# Side-chain swaps in a nanobody against a sigma-70 region 4 protein

The target is an RNA polymerase sigma-70 region 4 domain-containing protein from an Oscillospiraceae bacterium.

Target sequence: MDKQEQKKQYLSAYLLQEAKIERLKRMIDKNPANEKLYKEYIEKSQKIRTEIEEKISAVDDELLSELLFQKYVFGHTLEQVGYIINYSKRQTERLHRKALEKLIL

The site is mostly helical, with acidic side chains around an aromatic patch. The binder is a 117-residue nanobody that meets it mainly through its loops, CDR1, CDR2 and CDR3.

Starting nanobody: QVQLAESGGGLVQPGGSLRLSCSASGGTDDIYKMGWYRQAPGKQRELVASIILLSKPYTNYADSVKGRFTISRDNVEKRVYLEMNNLKPEDTAVYYCNARTRNGYYWGQGTQVTVSS

Co-folded model of the target and the binder:
């Protein structure tokens, strides 16, 4: 797996962990007897989200960091990100590749 | 849709302190990042400090202000402060509040900070 694809896979875990946390919260409501165990899983998932947020915030370029938040934390397509940051789709795709180059895992 | 209001600018002597405040109103629920930028005459607008408000706060500072400026938020939503200590003439600029949401960028009108004897 090339480095760009590895970084995309890492970042894509953010929304998966968010969905897992929501599911675990519902499981607590349905089965309070297991609340301690489900809260431990929620805490682990929250640590993963926090680590991803830290890595994105550390990108040494404000626009590139913003692009990664919009795409991977908020779940926008690159076309939607382009509207938000006021760049064309092609420019946004170029910026996305550059953002992944700057991302340090 | 988000309106930002800065306050706290003014004239101070070198070595002095100021506290800038920025309040957000309107569609503020989606704000995930707030920050302070500054622009001196003839210079480009530059980041001073920012705070990201996601799973926990993440702060970032320009190298020129590290150790002297502190960005923070109060317990009341969507208000941030910039505490500026040990001010230098080089800090003279218009300071702008910025807010970033899931869908856009918003700017305040700016507040003047002047550091002079």
């Amino acid at each position: 797996m090339d480095k760009q694809e590895q970084k995309k896979q890492y970042l894509s875990a953010y929304l998966l962990q968010e969905a897992k946390i929501e599911r675990l919260k519902r499981m607590i409501d349905k089965n309070p007897a297991n609340e301690k165990l489900y809260k431990e899983y929620i805490e682990k998932s929250q640590k993963i989200r926090t680590e991803i947020e830290e890595k994105i915030s550390a990108v040494d370029d404000e626009l590139l960091s913003e692009l990664l938040f919009q795409k991977y934390v908020f779940g926008h397509t690159l076309e939607q990100v382009g509207y938000i940051i006021n760049y064309s789709k092609r420019q946004t795709e170029r910026l996305h590749r550059k953002a992944l180059e700057k991302l340090i895992l | 849709q988000v309106q930002l209001a800065e306050s706290g600018g003014g004239l101070v002597q070198p070595g002095g302190s100021l506290r800038l405040s920025c309040s957000a109103s309107g569609g503020t629920d989606d704000i995930y990042k707030m920050g302070w930028y500054r622009q001196a005459p003839g210079k480009q607008r530059e980041l001073v400090a920012s705070i990201i408000l996601l799973s926990k706060p993440y702060t970032n500072y320009a190298d020129s202000v590290k150790g002297r400026f502190t960005i923070s938020r109060d317990n009341v939503e969507k208000r941030v402060y910039l505490e500026m200590n040990n001010l230098k003439p080089e800090d003279t600029a218009v300071y702008y509040c910025n807010a970033r949401t899931r869908n856009g960028y918003y700017w305040g009108q700016g507040t003047q900070v002047t550091v002079s004897s």

Numbering runs sequentially along each chain, with no antibody scheme. The target's patch includes F69 and F74, and its acidic residues include E53, E54, E62 and E66. Every verdict on binding here, like every structure, is computed rather than measured. Each variant is built from and compared with the best design so far, called the parent.

## N to Y at position 103

The binder's N103, in CDR3, only grazes target Q70, H76 and I84.

Q: Is it true that tyrosine here would leave predicted binding unaffected?

A: Yes, essentially unaffected. Y103 just brushes target I84, so the ring seems to find little to hold. The parent stays.

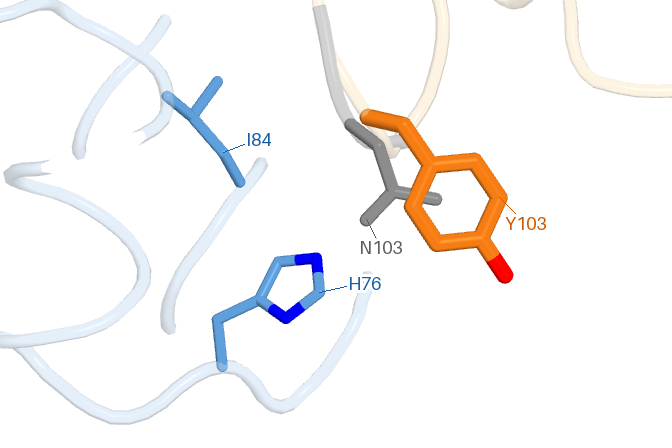
N to Y at position 103, with the old side chain gray, the new one orange, and target H76 and I84 blue. The close-ups each come from a single predicted structure, whose polar contacts are dashed; only those that persist from model to model count as bonds in the text.

## S to N at position 55 and Y to L at position 58

Both CDR2 residues hydrogen-bond to target T50 and E53, and Y58 also lies against E53 and E54.

Q: Is this variant predicted to bind less well than the parent?

A: No, about as well, so the parent stays. N55 hydrogen-bonds to target Y14, R49 and E53, while L58 still rests on E53 and E54. The bonds to T50 disappear, as does binder K33's salt bridge to target E62, so gains and losses may cancel.

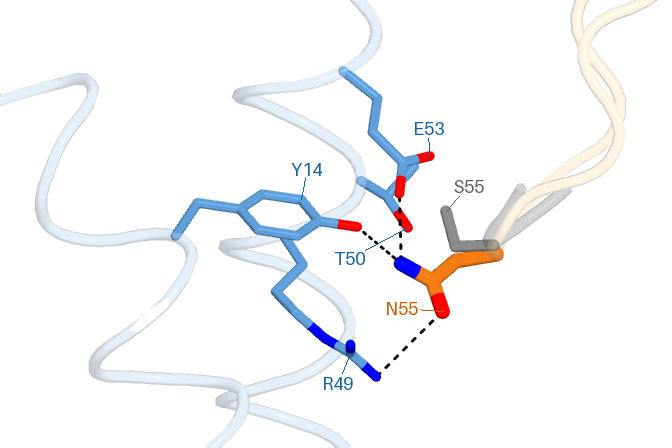
S to N at position 55, with target Y14, R49, T50 and E53.

## N to T at position 103

This swap puts a small, branched residue where N103 skims target Q70, H76 and I84.

Q: Where does this variant stand against the parent in predicted binding?

A: Level with it, and the swap is not kept. T103 makes only glancing contact with target H76 and I84, again suggesting a peripheral position.

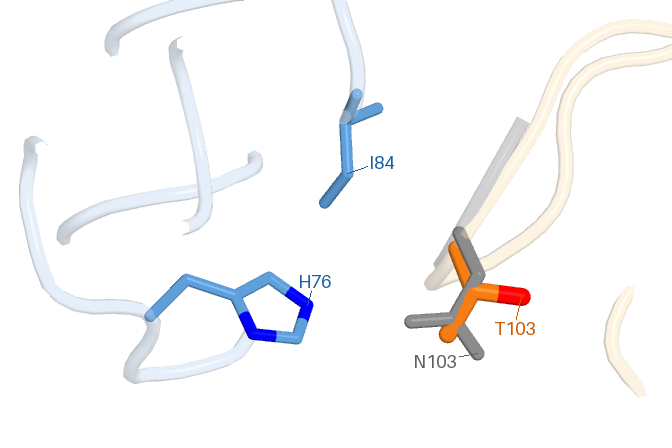
N to T at position 103, with target H76 and I84.

## L to F at position 54

The binder's L54, in CDR2, nestles against target E53, F69 and F74.

Q: Would phenylalanine leave predicted binding unaffected?

A: No, it drops sharply. The variant has no reliably modelled position on the target, so its contacts are unknown. The ring may be too bulky for the space leucine fills.

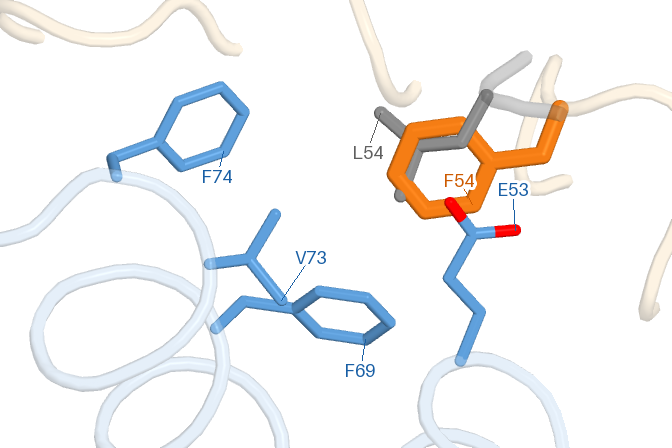
L to F at position 54, with target E53, F69, V73 and F74.

## L to Y at position 54

Tyrosine brings a ring and a hydroxyl to L54's place beside target E53, F69 and F74.

Q: Is this variant expected to bind less well than the parent?

A: Yes, far less well, and no dependable complex emerges. A hydroxyl can bond to glutamate, but that apparently does not make a ring acceptable here.

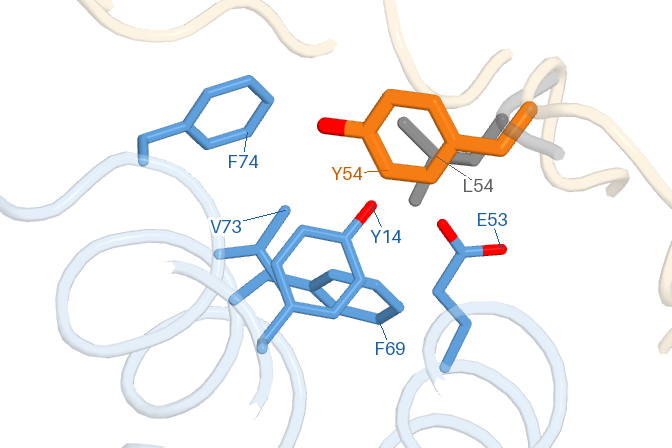
L to Y at position 54, with target Y14, E53, F69, V73 and F74.

## L to H at position 54

Histidine offers a smaller, more polar ring where L54 meets target E53, F69 and F74.

Q: Where does its predicted binding stand relative to the parent's?

A: Far behind, again with uncertain placement. Rings of differing polarity all fare badly, which points to shape as the problem. L54 stays.

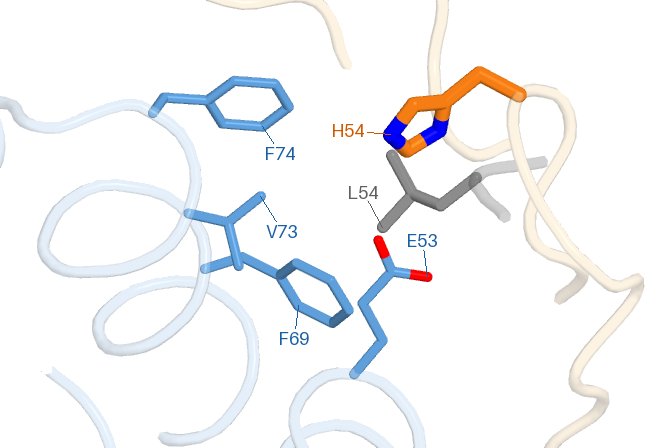
L to H at position 54, with target E53, F69, V73 and F74.

## Y to F at position 32 and K to R at position 33

In CDR1, Y32 hydrogen-bonds to target E66 and leans on E66, F69 and F74. Its neighbor K33 forms a salt bridge with target E62.

Q: Is it true that these swaps would leave predicted binding unaffected?

A: No, it falls steeply, and the pair is dropped. With no trustworthy complex, the lost hydroxyl and the larger charged group are both suspects.

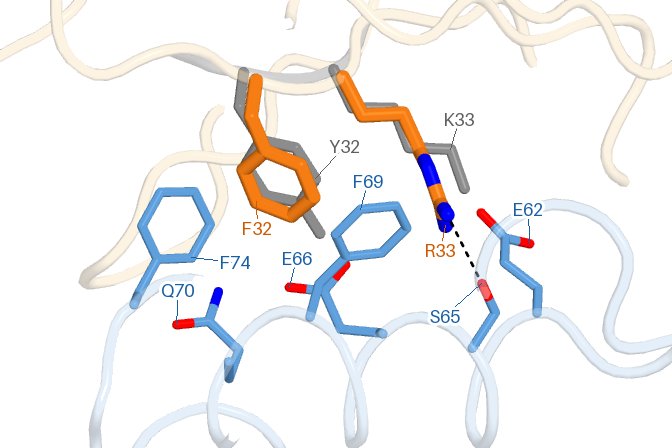
Y to F at position 32 and K to R at position 33, with target E62, E66, F69 and F74.

## P to D at position 57

The binder's P57 sits in CDR2 and makes no lasting contact with the target.

Q: Is the aspartate variant predicted to bind less well than the parent?

A: No, it is predicted to bind better and becomes the parent. D57 makes no lasting contact either, though binder R100 now lies against target E66. The contacts do not really explain the gain; replacing a rigid proline may let the loop settle differently.

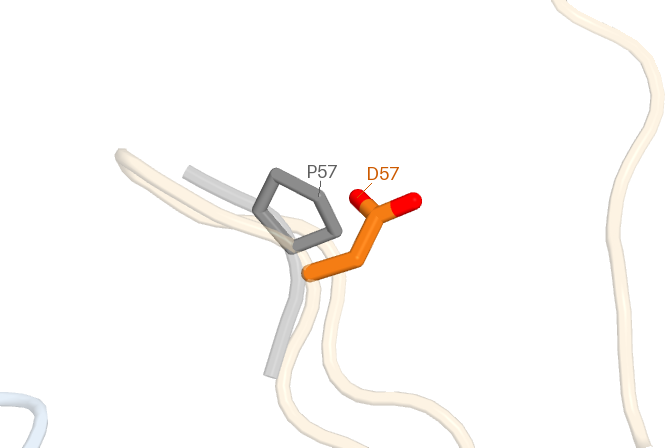
P to D at position 57, with no target residue close enough to draw.

## S to T at position 55 and Y to I at position 58

In this parent, S55 hydrogen-bonds to target T50 and E53. Binder Y58 bonds to E53 and lies across target E53, E54 and S57.

Q: Where does this variant stand in predicted binding?

A: Ahead of the parent, and both swaps carry forward. T55 keeps serine's hydrogen bonds while adding close contact with target R49, T50 and E53, and I58 rests on E53 and E54. At target E62, framework residue L47 gains contact and binder K33 loses its salt bridge. Threonine's extra methyl plausibly improves the fit, but neither swap can be credited alone.

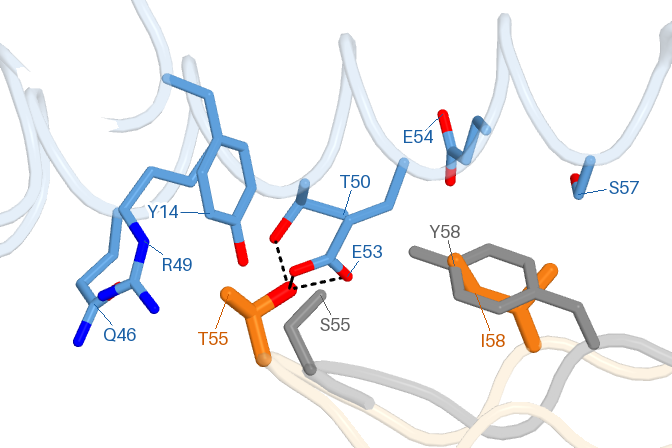
S to T at position 55 and Y to I at position 58, with target R49, T50, E53, E54 and S57.

## I to S at position 52

The binder's I52, in CDR2, presses against the ring of target F69.

Q: Would serine leave predicted binding unaffected?

A: No, it drops a long way. S52 scarcely reaches target S57 and F69, and is probably too short and polar to cover the ring.

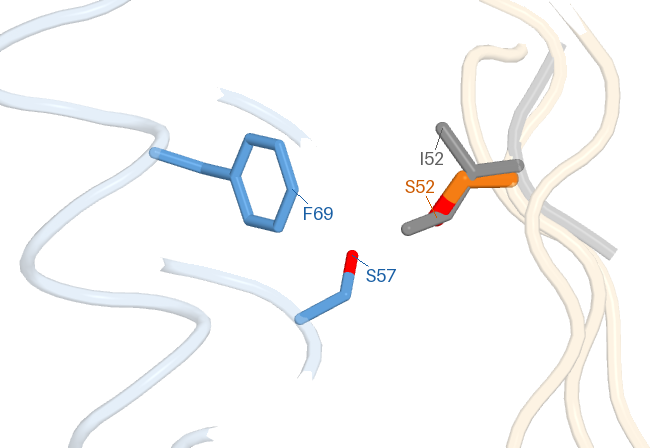
I to S at position 52, with target S57 and F69.

## I to W at position 52

This swap puts the largest side chain where I52 meets target F69.

Q: Is this variant expected to bind less well than the parent?

A: Yes, much less well, so I52 stays. W52 contacts target S57 and F69, and binder K56 settles against target E54, but binder L47 loses its contact with E62. The bulk may push the nanobody out of its preferred seating.

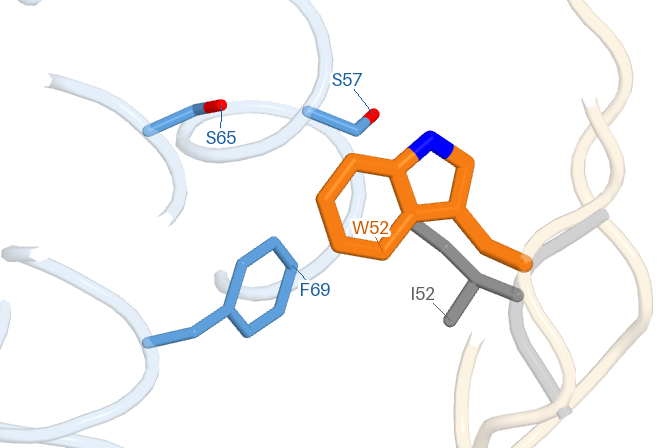
I to W at position 52, with target S57, S65 and F69.

## G to L at position 104

The binder's G104, in CDR3, lightly brushes target I84.

Q: Where does the leucine variant stand in predicted binding?

A: Behind the parent. L104 finds no steady partner, although binder R102 gains a backbone hydrogen bond to target Q70. The contacts leave the loss unexplained; the loop may need glycine's flexibility.

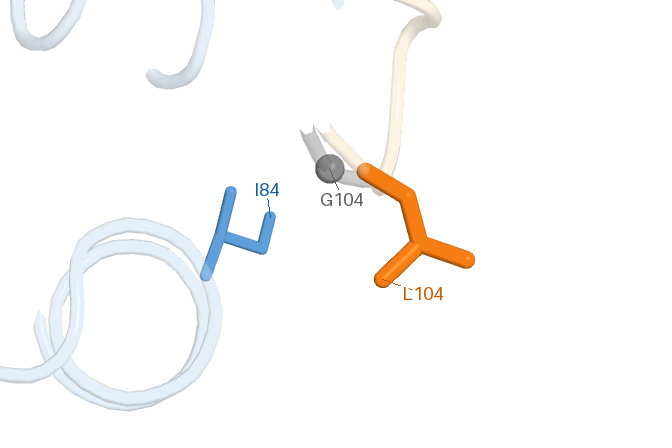
G to L at position 104, with target I84.

## R to A at position 100 and T to D at position 101

In CDR3, R100 forms a salt bridge with target E66, and T101's backbone hydrogen-bonds to target Q70.

Q: Is it true that these swaps would leave predicted binding unaffected?

A: No, it drops, and the parent stays. D101 keeps the backbone bond, but A100 hardly reaches E66, which pairs with binder K33 instead. Removing a positive charge and adding a negative one likely suits this acidic surface poorly, though the two effects cannot be separated.

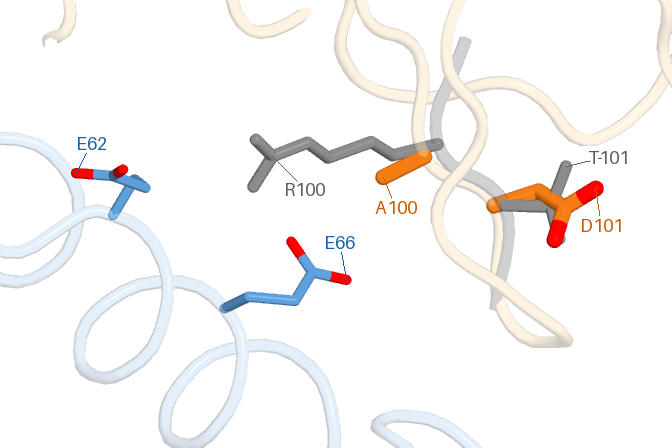
R to A at position 100 and T to D at position 101, with target E62 and E66.

## I to V at position 52

Valine trims one carbon from I52, which sits against target F69.

Q: Is this variant predicted to bind less well than the parent?

A: No, predicted binding improves, and it becomes the parent. V52 still meets F69. At target E62, binder K33 regains its salt bridge while framework Y37 loses its packing contact. A slightly smaller hydrophobic residue may let the interface seat more comfortably.

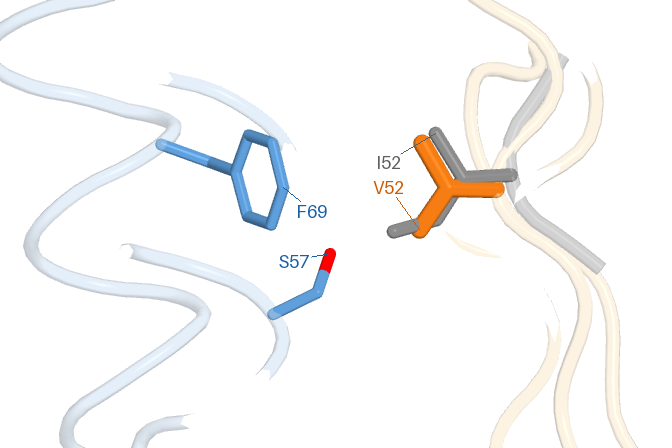
I to V at position 52, with target S57 and F69.

## L to I at position 54

L54 still touches target E53, F69 and F74. Isoleucine has the same size but branches nearer the backbone.

Q: Where does this variant stand relative to the parent in predicted binding?

A: Level with it, so L54 stays. I54 keeps contact with E53 and F69 but loses F74. Unlike the rings, another branched aliphatic side chain seems to fit.

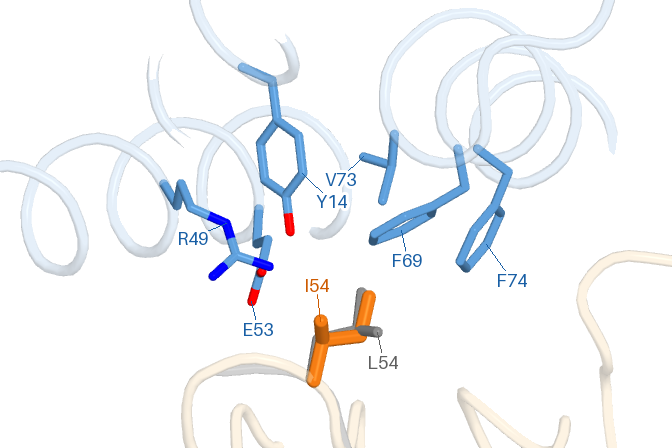
L to I at position 54, with target Y14, R49, E53, F69, V73 and F74.

## V to M at position 52

Methionine puts a longer, flexible chain where V52 touches target F69.

Q: Would this swap leave predicted binding unaffected?

A: No, it falls sharply. M52 still meets F69, binder Y32 gains a hydrogen bond to target E66, and binder Y37 closes on E62. However, binder L54 loses target F74. That same loss is tolerated with I54, so a broader misfit from the longer chain seems likelier.

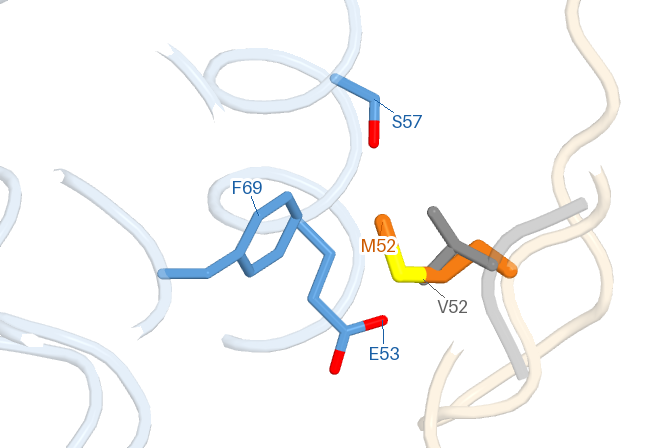
V to M at position 52, with target E53, S57 and F69.

## Y to F at position 32

In this parent, Y32 rests against target F69 and F74, with no hydrogen bond to E66.

Q: Is the phenylalanine variant expected to bind less well?

A: No, about as well, and the parent stays. F32 keeps the aromatic contacts, so the hydroxyl looks dispensable. This casts suspicion on K to R at position 33 in the earlier pair, although that parent differs.

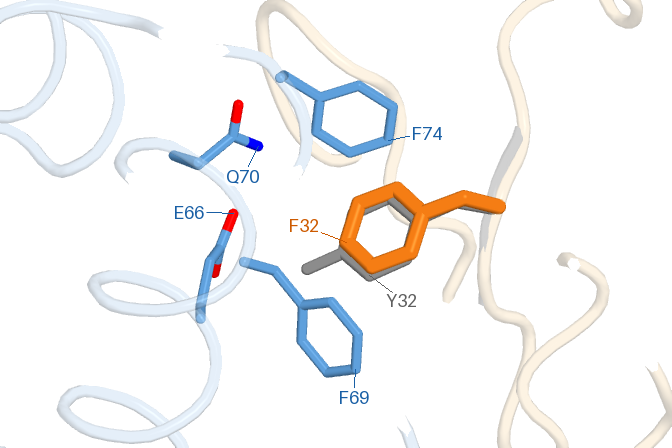
Y to F at position 32, with target E66, F69, Q70 and F74.

## Y to R at position 32

Arginine puts a positive charge where Y32 meets target F69 and F74, near E66.

Q: Where does this variant stand in predicted binding?

A: Far behind the parent, with no convincing placement on the target. Nearby acidic residues apparently cannot make up for losing a ring against the aromatic patch.

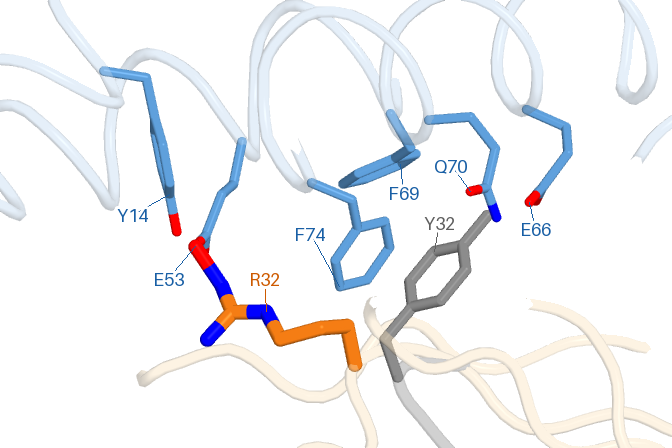
Y to R at position 32, with target Y14, E53, E66, F69, Q70 and F74.

## The resulting design

The best design overall is: QVQLAESGGGLVQPGGSLRLSCSASGGTDDIYKMGWYRQAPGKQRELVASIVLLTKDITNYADSVKGRFTISRDNVEKRVYLEMNNLKPEDTAVYYCNARTRNGYYWGQGTQVTVSS

It carries I to V at position 52, S to T at position 55, P to D at position 57 and Y to I at position 58, all in CDR2. Its interface is modelled with confidence, and its predicted binding is far better than the starting nanobody's.

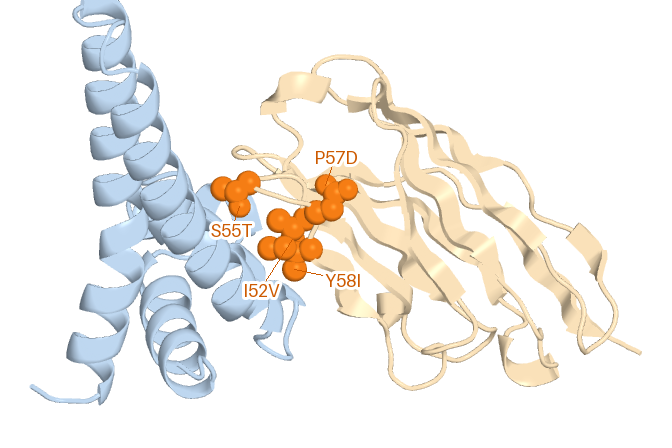
The final complex, with the target pale blue, the binder pale orange and the side chains that differ from the start as orange spheres.

## What this target wants from a binder

The predictions favor closely fitted hydrophobic cover over target F69 and F74. That means an aromatic ring at binder position 32, valine at 52, and leucine or isoleucine at 54.

Around that patch, they favor hydrogen bonds and positive charge. Binder K33, K56 and R100 pair with target E62, E54 and E66 respectively. Framework Y37 and L47 also meet E62, and the backbones of binder T101 and R102 bond to target Q70 and H76. Binder T55 and I58 are favored together along the helix bearing target E53, and aspartate is preferred to proline at 57 despite making no steady contact. Position 103 tolerates both swaps tried.

The predictions argue against rings at 54, arginine at 32, and serine, methionine or tryptophan at 52. They also disfavor leucine at 104, F32 combined with R33, and A100 combined with D101.